# Side-chain swaps in a nanobody against a Cenarchaeum restriction endonuclease

The surface covered by the nanobody ran from a group of strands, across exposed loops, to a helical patch bordered by another strand. It belonged to a restriction endonuclease from an unclassified Cenarchaeum, and the sequence shown may be a single domain of that protein.

Target sequence: MITDINLLSSLGGIVPGKISSEEFADTTKVSTNSAINMMEWWHQRGVGDVCDDCNYVYNTGSRLEAGIILIQRGISIRDVTTYLDWRDFEGLTGCILESEGFDVQYNLMMKSPRSEIDVVGIKMNTALLIDCKHWRRDVPYTVATKQTLRAEQWTTLHKMTAVPVIVTIHQERFTMHDVPIIPISKFRSFTEDFFGNIEHIKSIK

Starting nanobody: QLQLVESGGGLVQAGGSMRLSCAASRNFKIVAMGWHRQAPGKQRELVAKIGDDETIYADSVKGRFTISRDNTKNTVYLQMNSLKVEDTAVYYCAAWVLLQLRRYWGQGTQVTVSS

A model of the two together, with the target as the first chain:
């Protein structure tokens, strides 16, 4: 029987590459036998591909998919997020948007000037432009200012209402220069209520 | 839905060569593509994967098989050289899409290597 605590810690072993049970055990601080059981448990649920008998291959998205499975099993999003890296964090942000009916794009490049938006969610001719900060410290003003500039650039290029947003791991403050700063744990609630609250949220037209 | 269209496969003598190809039907955020194979009575296993991360080969095919990718067409190729009877299997194309769904699979193509 694999406990929720052990399942959470097993996320640390799900890294891109071909991973042996010994490597998995070393990373997750369990016995090799426990690692074999954990890796098989994940494989039965679609995480990892068997390669060279007892090795498993993971890709960039494998840890996030495992984390989503744990969230669906009732493990808190806060606990799962502690094991995610920055790319997984962008992906979780996008998955939440998709669950709320947004069309999602990742790492969108714009030109003149060159800029990049981590996650873009589009619904009802409105674009949520997300900057993902995988940090636990305060977000400086320049982050909010820069996301506002990206939103202005977006509306010039796409003729669509744009809303700059910052998503963090943990944050006590929820706005900066009217730009929402939303911890990942509250992001679903933010997106659920978004269109009902849009007149109170900074938007660029 | 993302659909994977496989081509190639068939019968070949040991020592011969064969090339498989697989094209994704839509412009999705595909992070990796590759092939698995399933021999009779065995579980499906990864043969080769190519993506933004390192390229991965099963040890049994390393040096004989080469995977390559044409990003402009969302197409992946598996060049199989020095084929052995134990390479006989159904080969399945697979695609990993960024954070959407698990794997997308092709219909599979039979590769038979005769002695």
């Amino acid at each position: 029987m694999i406990t929720d605590i052990n399942l959470l810690s097993s996320l640390g072993g799900i890294v891109p590459g071909k991973i042996s049970s010994e490597e998995f055990a070393d990373t997750t601080k369990v016995s090799t036998n426990s690692a074999i059981n954990m890796m098989e448990w994940w494989h039965q649920r679609g995480v990892g591909d068997v390669c060279d008998d007892c090795n498993y291959v993971y890709n960039t998205g494998s840890r996030l998919e495992a984390g989503i499975i744990l969230i669906q099993r009732g493990i808190s999003i806060r606990d799962v997020t502690t094991y995610l890296d920055w790319r997984d964090f962008e992906g979780l942000t996008g998955c939440i948007l998709e669950s709320e009916g947004f069309d999602v794009q990742y790492n969108l490049m714009m030109k003149s000037p060159r800029s990049e938006i981590d996650v873009v969610g589009i619904k009802m001719n409105t674009a949520l432009l997300i900057d993902c900060k995988h940090w636990r410290r305060d977000v400086p003003y320049t982050v909010a200012t820069k996301q506002t500039l990206r939103a202005e650039q977006w509306t010039t290029l796409h003729k669509m209402t744009a809303v700059p947003v910052i998503v963090t791991i943990h944050q006590e403050r929820f706005t900066m220069h009217d730009v929402p700063i939303i911890p990942i744990s509250k992001f679903r609630s933010f997106t659920e209520d978004f269109f009902g609250n849009i007149e109170h949220i900074k938007s660029i037209k | 839905q993302l659909q994977l269209v496989e081509s190639g496969g068939g019968l070949v003598q040991a020592g011969g060569s064969m090339r498989l190809s697989c094209a994704a039907s839509r412009n999705f955020k595909i992070v990796a593509m590759g092939w698995h194979r399933q021999a009779p009575g065995k579980q499906r296993e990864l043969v080769a994967k190519i993506g933004d991360d390192e390229t991965i080969y099963a040890d049994s095919v390393k040096g004989r098989f080469t995977i390559s990718r044409d990003n402009t067409k969302n197409t992946v190729y598996l060049q199989m050289n020095s084929l052995k009877v134990e390479d006989t299997a159904v080969y399945y194309c697979a695609a990993w899409v960024l954070l959407q769904l698990r794997r997308y699979w092709g219909q599979g193509t039979q590769v038979t290597v005769s002695s």

All structures and outcomes came from computational prediction, and none was confirmed by experiment. Each swap was made in the incumbent, the best design up to that point, and compared with it. Residues are numbered sequentially along each chain, without an antibody numbering scheme.

## Ala58Asp

The binder bearing Ala58Asp was predicted to underperform the incumbent. In CDR2, Ala58 had only grazed target Cys51 and Asp52. The aspartate hydrogen-bonded to the backbone of target Asp52 but brought two negative charges together, and repulsion probably outweighed the new bond.

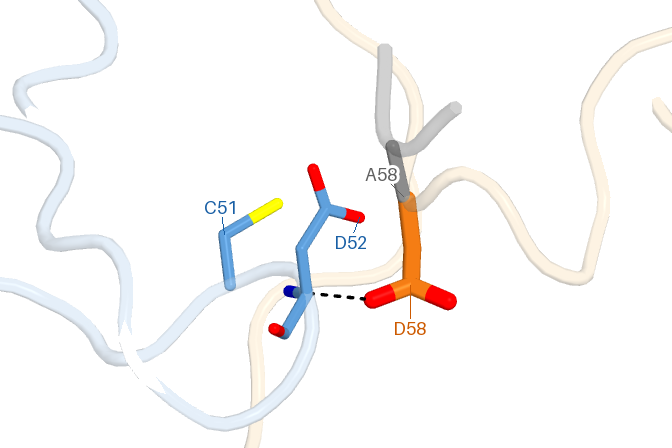
Ala58Asp, with the old side chain in gray, the new one in orange, and target Cys51 and Asp52 in blue. Here and below, any dashes link polar atoms that lie close in one sampled model; the description keeps to bonds found in a majority of the models.

## Ala58Tyr

The Ala58Tyr swap decreased predicted affinity. The variant could not be placed reliably on the target, so no contacts explained the loss, although a large ring may have been hard to fit where alanine sat.

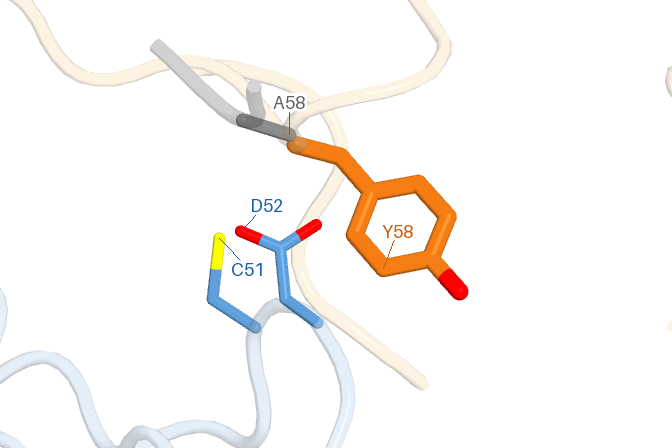
Ala58Tyr beside target Cys51 and Asp52.

## Arg102Leu

Arg102Leu came out far behind the incumbent in the prediction. The CDR3 arginine had made only marginal contact with target Glu65, and the leucine variant had no dependable binding geometry. That marginal contact did not account for so large a loss.

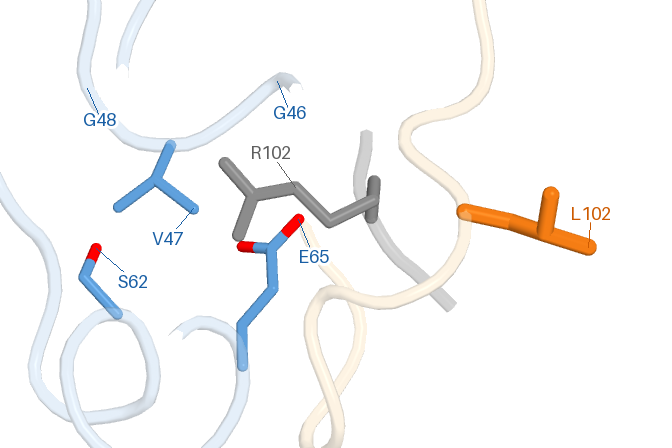
Arg102Leu near target Gly46, Ser62 and Glu65.

## Lys29Arg

With Lys29Arg, the binder was expected to bind about equally well, and the swap was not kept. Lys29 in CDR1 had brushed target Tyr106, whereas arginine, also long and positive, found no lasting partner.

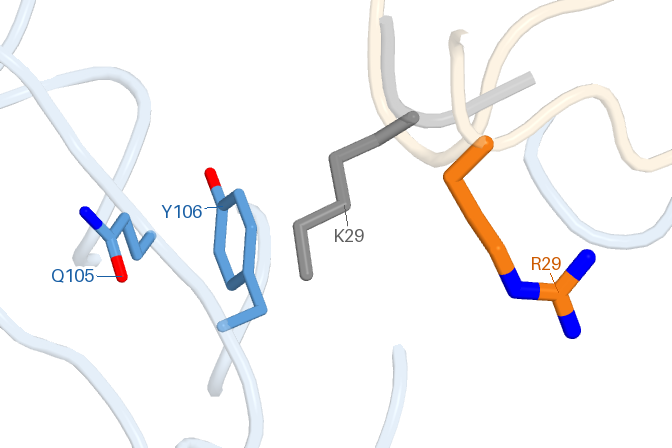
Lys29Arg with target Gln105 and Tyr106.

## Arg102Asn

The binder bearing Arg102Asn performed much like the incumbent in the prediction, and arginine stayed. Asparagine held no stable contact, so the arginine's light touch on target Glu65 appeared dispensable. Set against leucine, this suggested that the position needed polarity more than charge.

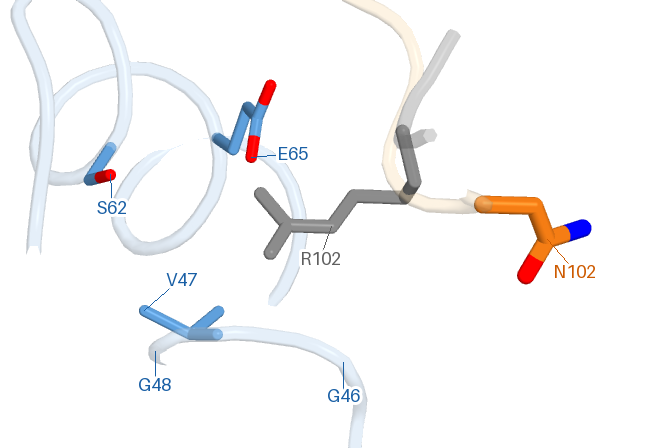
Arg102Asn near target Gly46, Ser62 and Glu65.

## Tyr57Leu

Tyr57Leu left predicted affinity essentially unaltered and was not adopted. A backbone hydrogen bond from this CDR2 position to target Lys18 gave way to a glancing contact. Neither that bond nor the aromatic ring seemed essential.

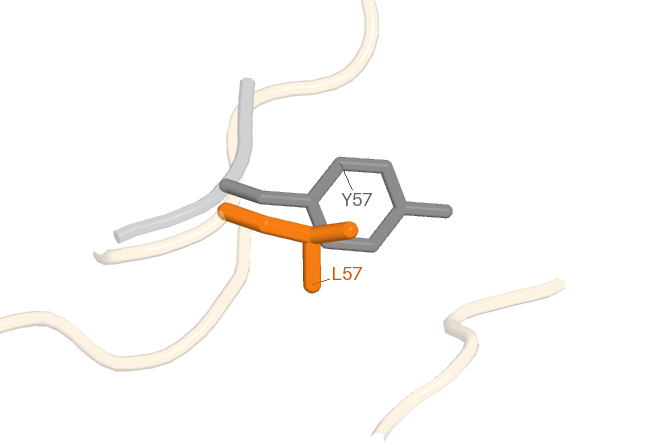
Tyr57Leu, with no target residue near enough to be drawn.

## Gln100Asn

Gln100Asn was computed to be about level with the incumbent, which remained in place. The CDR3 glutamine had no consistent partner, and the shorter amide only skimmed target Glu98. New packing of binder Leu101 against target Cys95 brought no evident benefit.

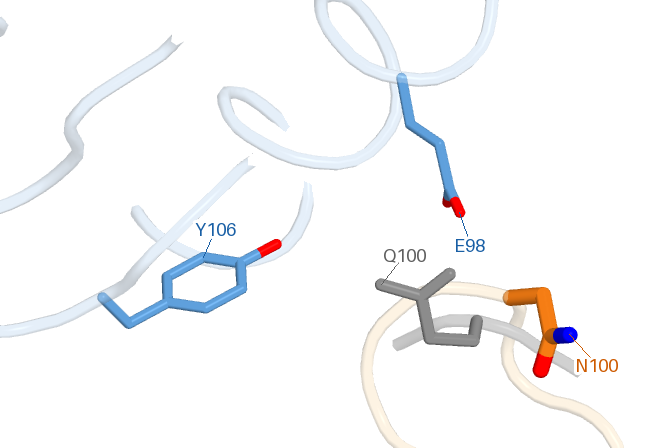
Gln100Asn with target Glu98 and Tyr106.

## Ile56Phe

With Ile56Phe, the binder was predicted to bind worse. Ile56 in CDR2 had rested against target Gly17 and Val57, while phenylalanine met Lys18, Cys51 and Val57. Binder Asp53 and Tyr57 each lost a hydrogen bond, suggesting that the larger ring disturbed the seating of the loop.

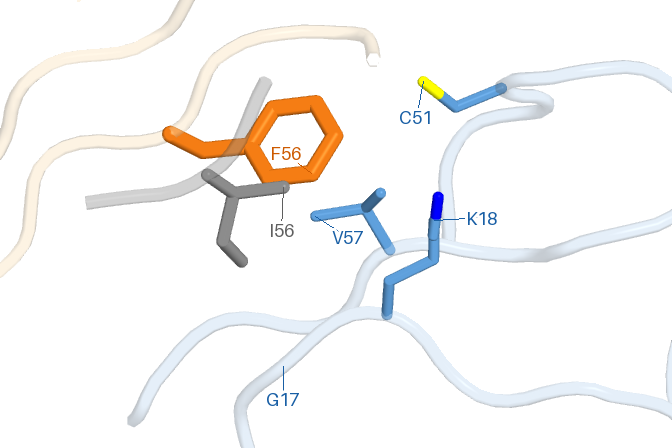
Ile56Phe among target Gly17, Lys18, Cys51 and Val57.

## Trp96Phe

The binder bearing Trp96Phe was predicted to outperform the incumbent and replaced it. The CDR3 tryptophan had lain against target Asn59, whereas phenylalanine lay against Gly61 and Glu65. Binder Ala32, Asp53 and Leu99 gained packing on target Asn59, Pro16 and Val104, respectively, although binder His36 lost its hydrogen bond to target Asp49. The smaller ring may have let all three CDRs settle closer.

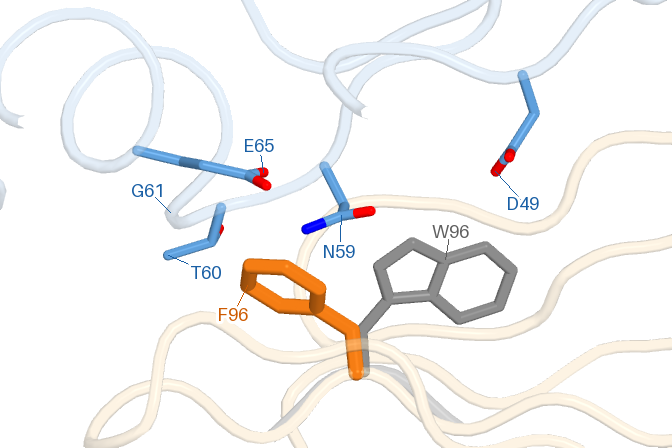
Trp96Phe with target Asn59, Gly61 and Glu65.

## Leu101Lys

Leu101Lys lowered the modelled affinity. The CDR3 leucine had nestled among target Leu64, Glu65, Ile68 and Cys95, and lysine maintained none of these contacts. This largely nonpolar helical patch probably offered too little to repay the burial of a charge.

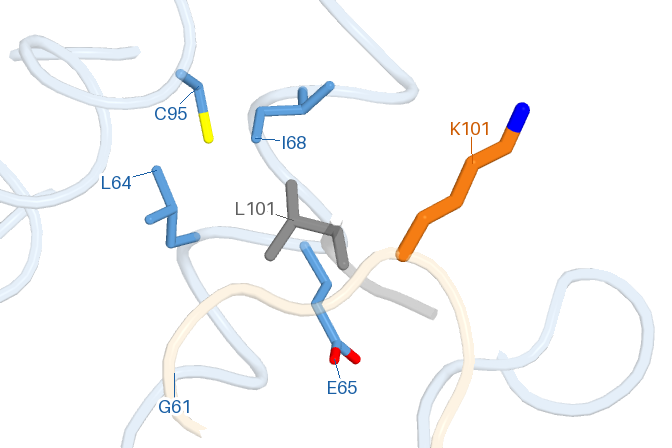
Leu101Lys with target Leu64, Glu65, Ile68 and Cys95.

## Leu99Ser

Leu99Ser came out ahead in the prediction and was carried forward. In CDR3, Leu99 had contacted target Gly94, Glu98, Val104 and Tyr106. Serine kept the last three and added a hydrogen bond to Glu98. Binder Gln100 also bonded to that glutamate and binder Leu98 reached target Gly91, while binder Asp53 lost contacts. A small hydroxyl-bearing side chain plausibly suited the carboxylate better than a hydrocarbon did.

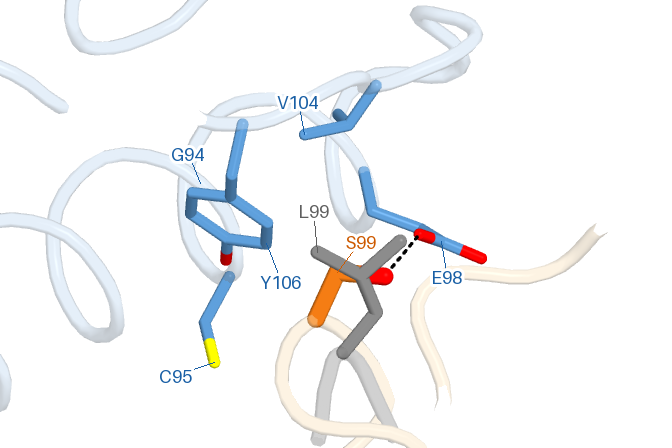
Leu99Ser with target Glu98, Val104 and Tyr106.

## Ser99Gly

With Ser99Gly, the binder was expected to bind less well. Glycine gave up the hydrogen bond to target Glu98 and made only faint contact with Cys95, Glu98 and Tyr106. Binder Leu98 and Gln100 also lost packing, consistent with a looser loop.

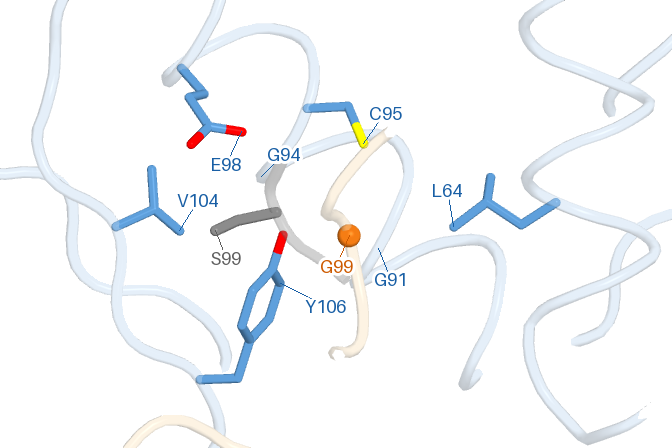
Ser99Gly with target Cys95, Glu98, Val104 and Tyr106.

## Ser99Asn

The binder bearing Ser99Asn was predicted to underperform the incumbent by a wide margin. Asparagine kept target Tyr106 but lost Glu98 and Val104, and binder Leu98 came away from target Gly91 and Tyr106. Polarity alone was apparently insufficient, perhaps because the amide could not reproduce the geometry of serine's hydroxyl.

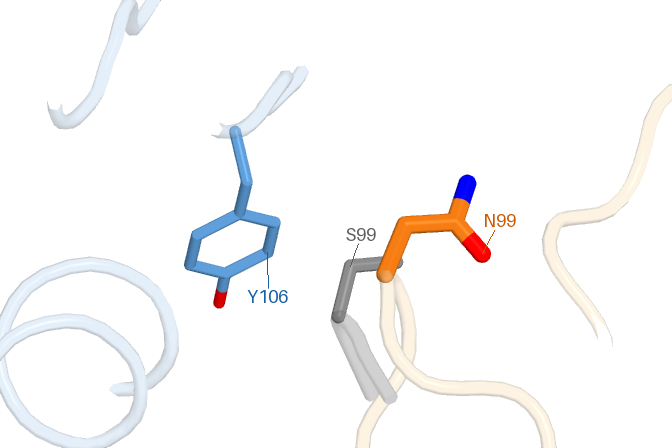
Ser99Asn beside target Tyr106, with the old binder laid onto the new pose.

## Leu98Asp

Leu98Asp reduced predicted affinity. The CDR3 leucine had covered target Gly91 and Tyr106, whereas aspartate scarcely reached the tyrosine. A carboxylate was probably a poor match for this aromatic surface. The salt bridge from binder Lys49 to target Asp49 was also lost.

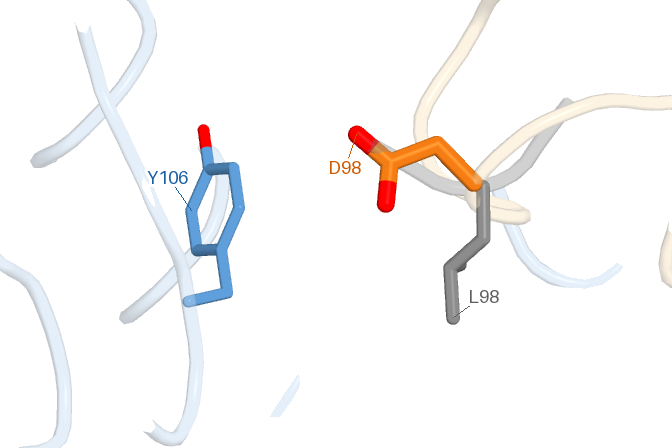
Leu98Asp beside target Tyr106, with the old binder superimposed on the new pose.

## Phe96Arg

Phe96Arg was computed to fall far behind the incumbent. Arginine exchanged the ring's packing on target Gly61 for a salt bridge with Glu65 and a hydrogen bond to the Gly46 backbone. Further along CDR3, Ser99 lost its contact with target Val104, and Gln100 its bond to target Glu98. The new polar contacts may have come at the expense of the loop's overall fit.

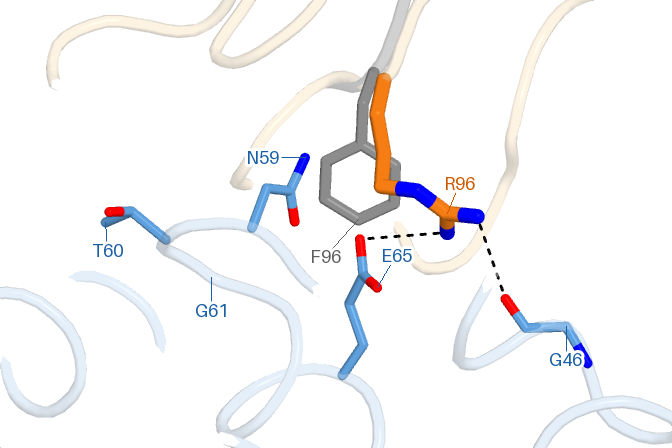
Phe96Arg with target Gly46, Gly61 and Glu65.

## Lys29Asn

With Lys29Asn, the binder was predicted to bind better and became the incumbent. Asparagine preserved the packing that lysine by then made on target Tyr106 and added a hydrogen bond to the Val104 backbone. Binder Asp53 also gained contacts with target Pro16, Asn59 and Thr60. A short amide probably met this strand more readily than lysine or arginine could.

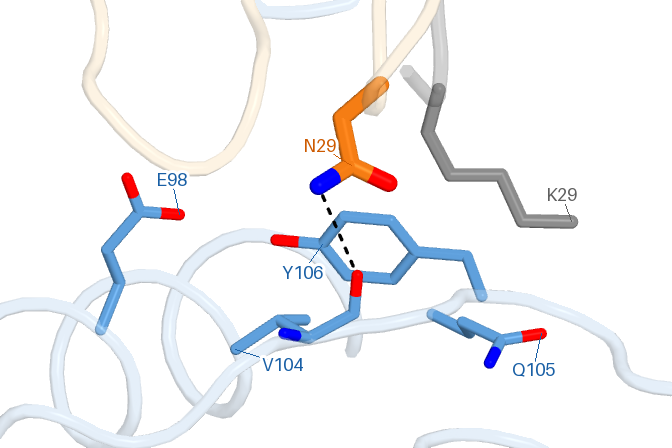
Lys29Asn with target Val104, Gln105 and Tyr106.

## Leu101Phe

The binder bearing Leu101Phe greatly underperformed the incumbent in the prediction. Phenylalanine retained target Leu64, Glu65 and Ile68 but lost Cys95. Binder Lys49 also lost its salt bridge, and binder Leu98 its contact with target Gly91. Together with the lysine result, this suggested that the patch favored leucine's shape as well as its nonpolar character.

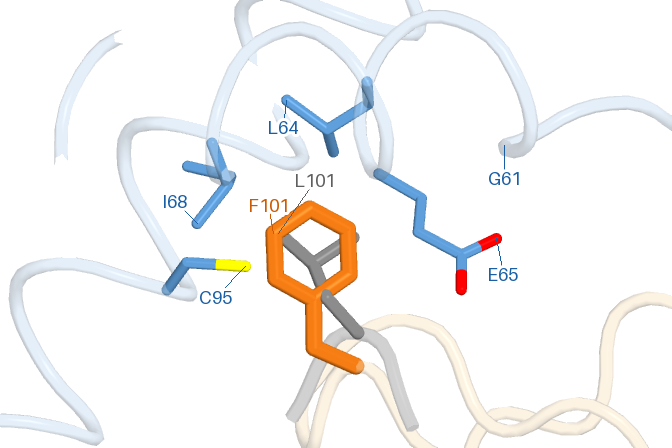
Leu101Phe with target Leu64, Glu65, Ile68 and Cys95.

## The final design and the target's preferences

The best design combined Trp96Phe, Leu99Ser and Lys29Asn. It was predicted to be far better than the start, and its interface was modelled with confidence.

Final nanobody: QLQLVESGGGLVQAGGSMRLSCAASRNFNIVAMGWHRQAPGKQRELVAKIGDDETIYADSVKGRFTISRDNTKNTVYLQMNSLKVEDTAVYYCAAFVLSQLRRYWGQGTQVTVSS

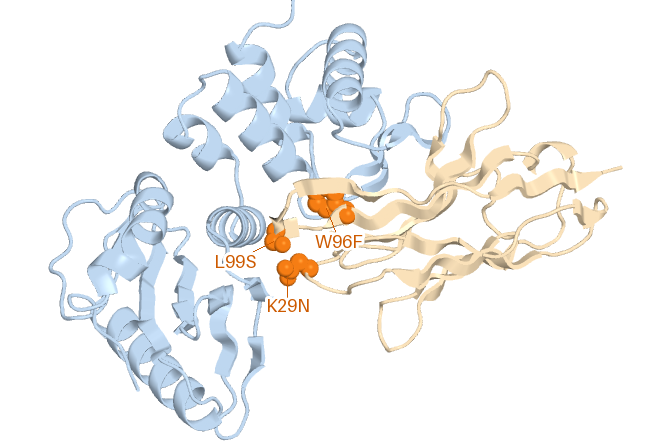
The final complex, with the target in pale blue, the binder in pale orange and the side chains changed from the start as orange spheres.

The predictions favored a CDR3 with closely fitted nonpolar side chains: Phe96 against target Gly61, Leu98 against target Gly91 and Tyr106, and Leu101 in the patch around target Leu64, Ile68 and Cys95. Beside these they favored compact hydrogen-bonding residues, with binder Ser99 at target Glu98 and binder Asn29 at the backbone of target Val104. In CDR2, isoleucine was preferred at position 56 and alanine at 58.

Other modelled contacts were never tested by a swap. These included backbone pairing of binder Leu46 with target Val50, and salt bridges from binder Lys49 and Arg103 to target Asp49, from binder Asp52 and Asp53 to target Arg87, and from binder Asp59 to target Lys18.

The predictions disfavored the charges tried at binder positions 58, 96, 98 and 101, aromatic rings at 56, 58 and 101, glycine or asparagine at 99, and leucine in place of a polar residue at 102. An added hydrogen bond or salt bridge tended to be favored only when the neighboring packing survived.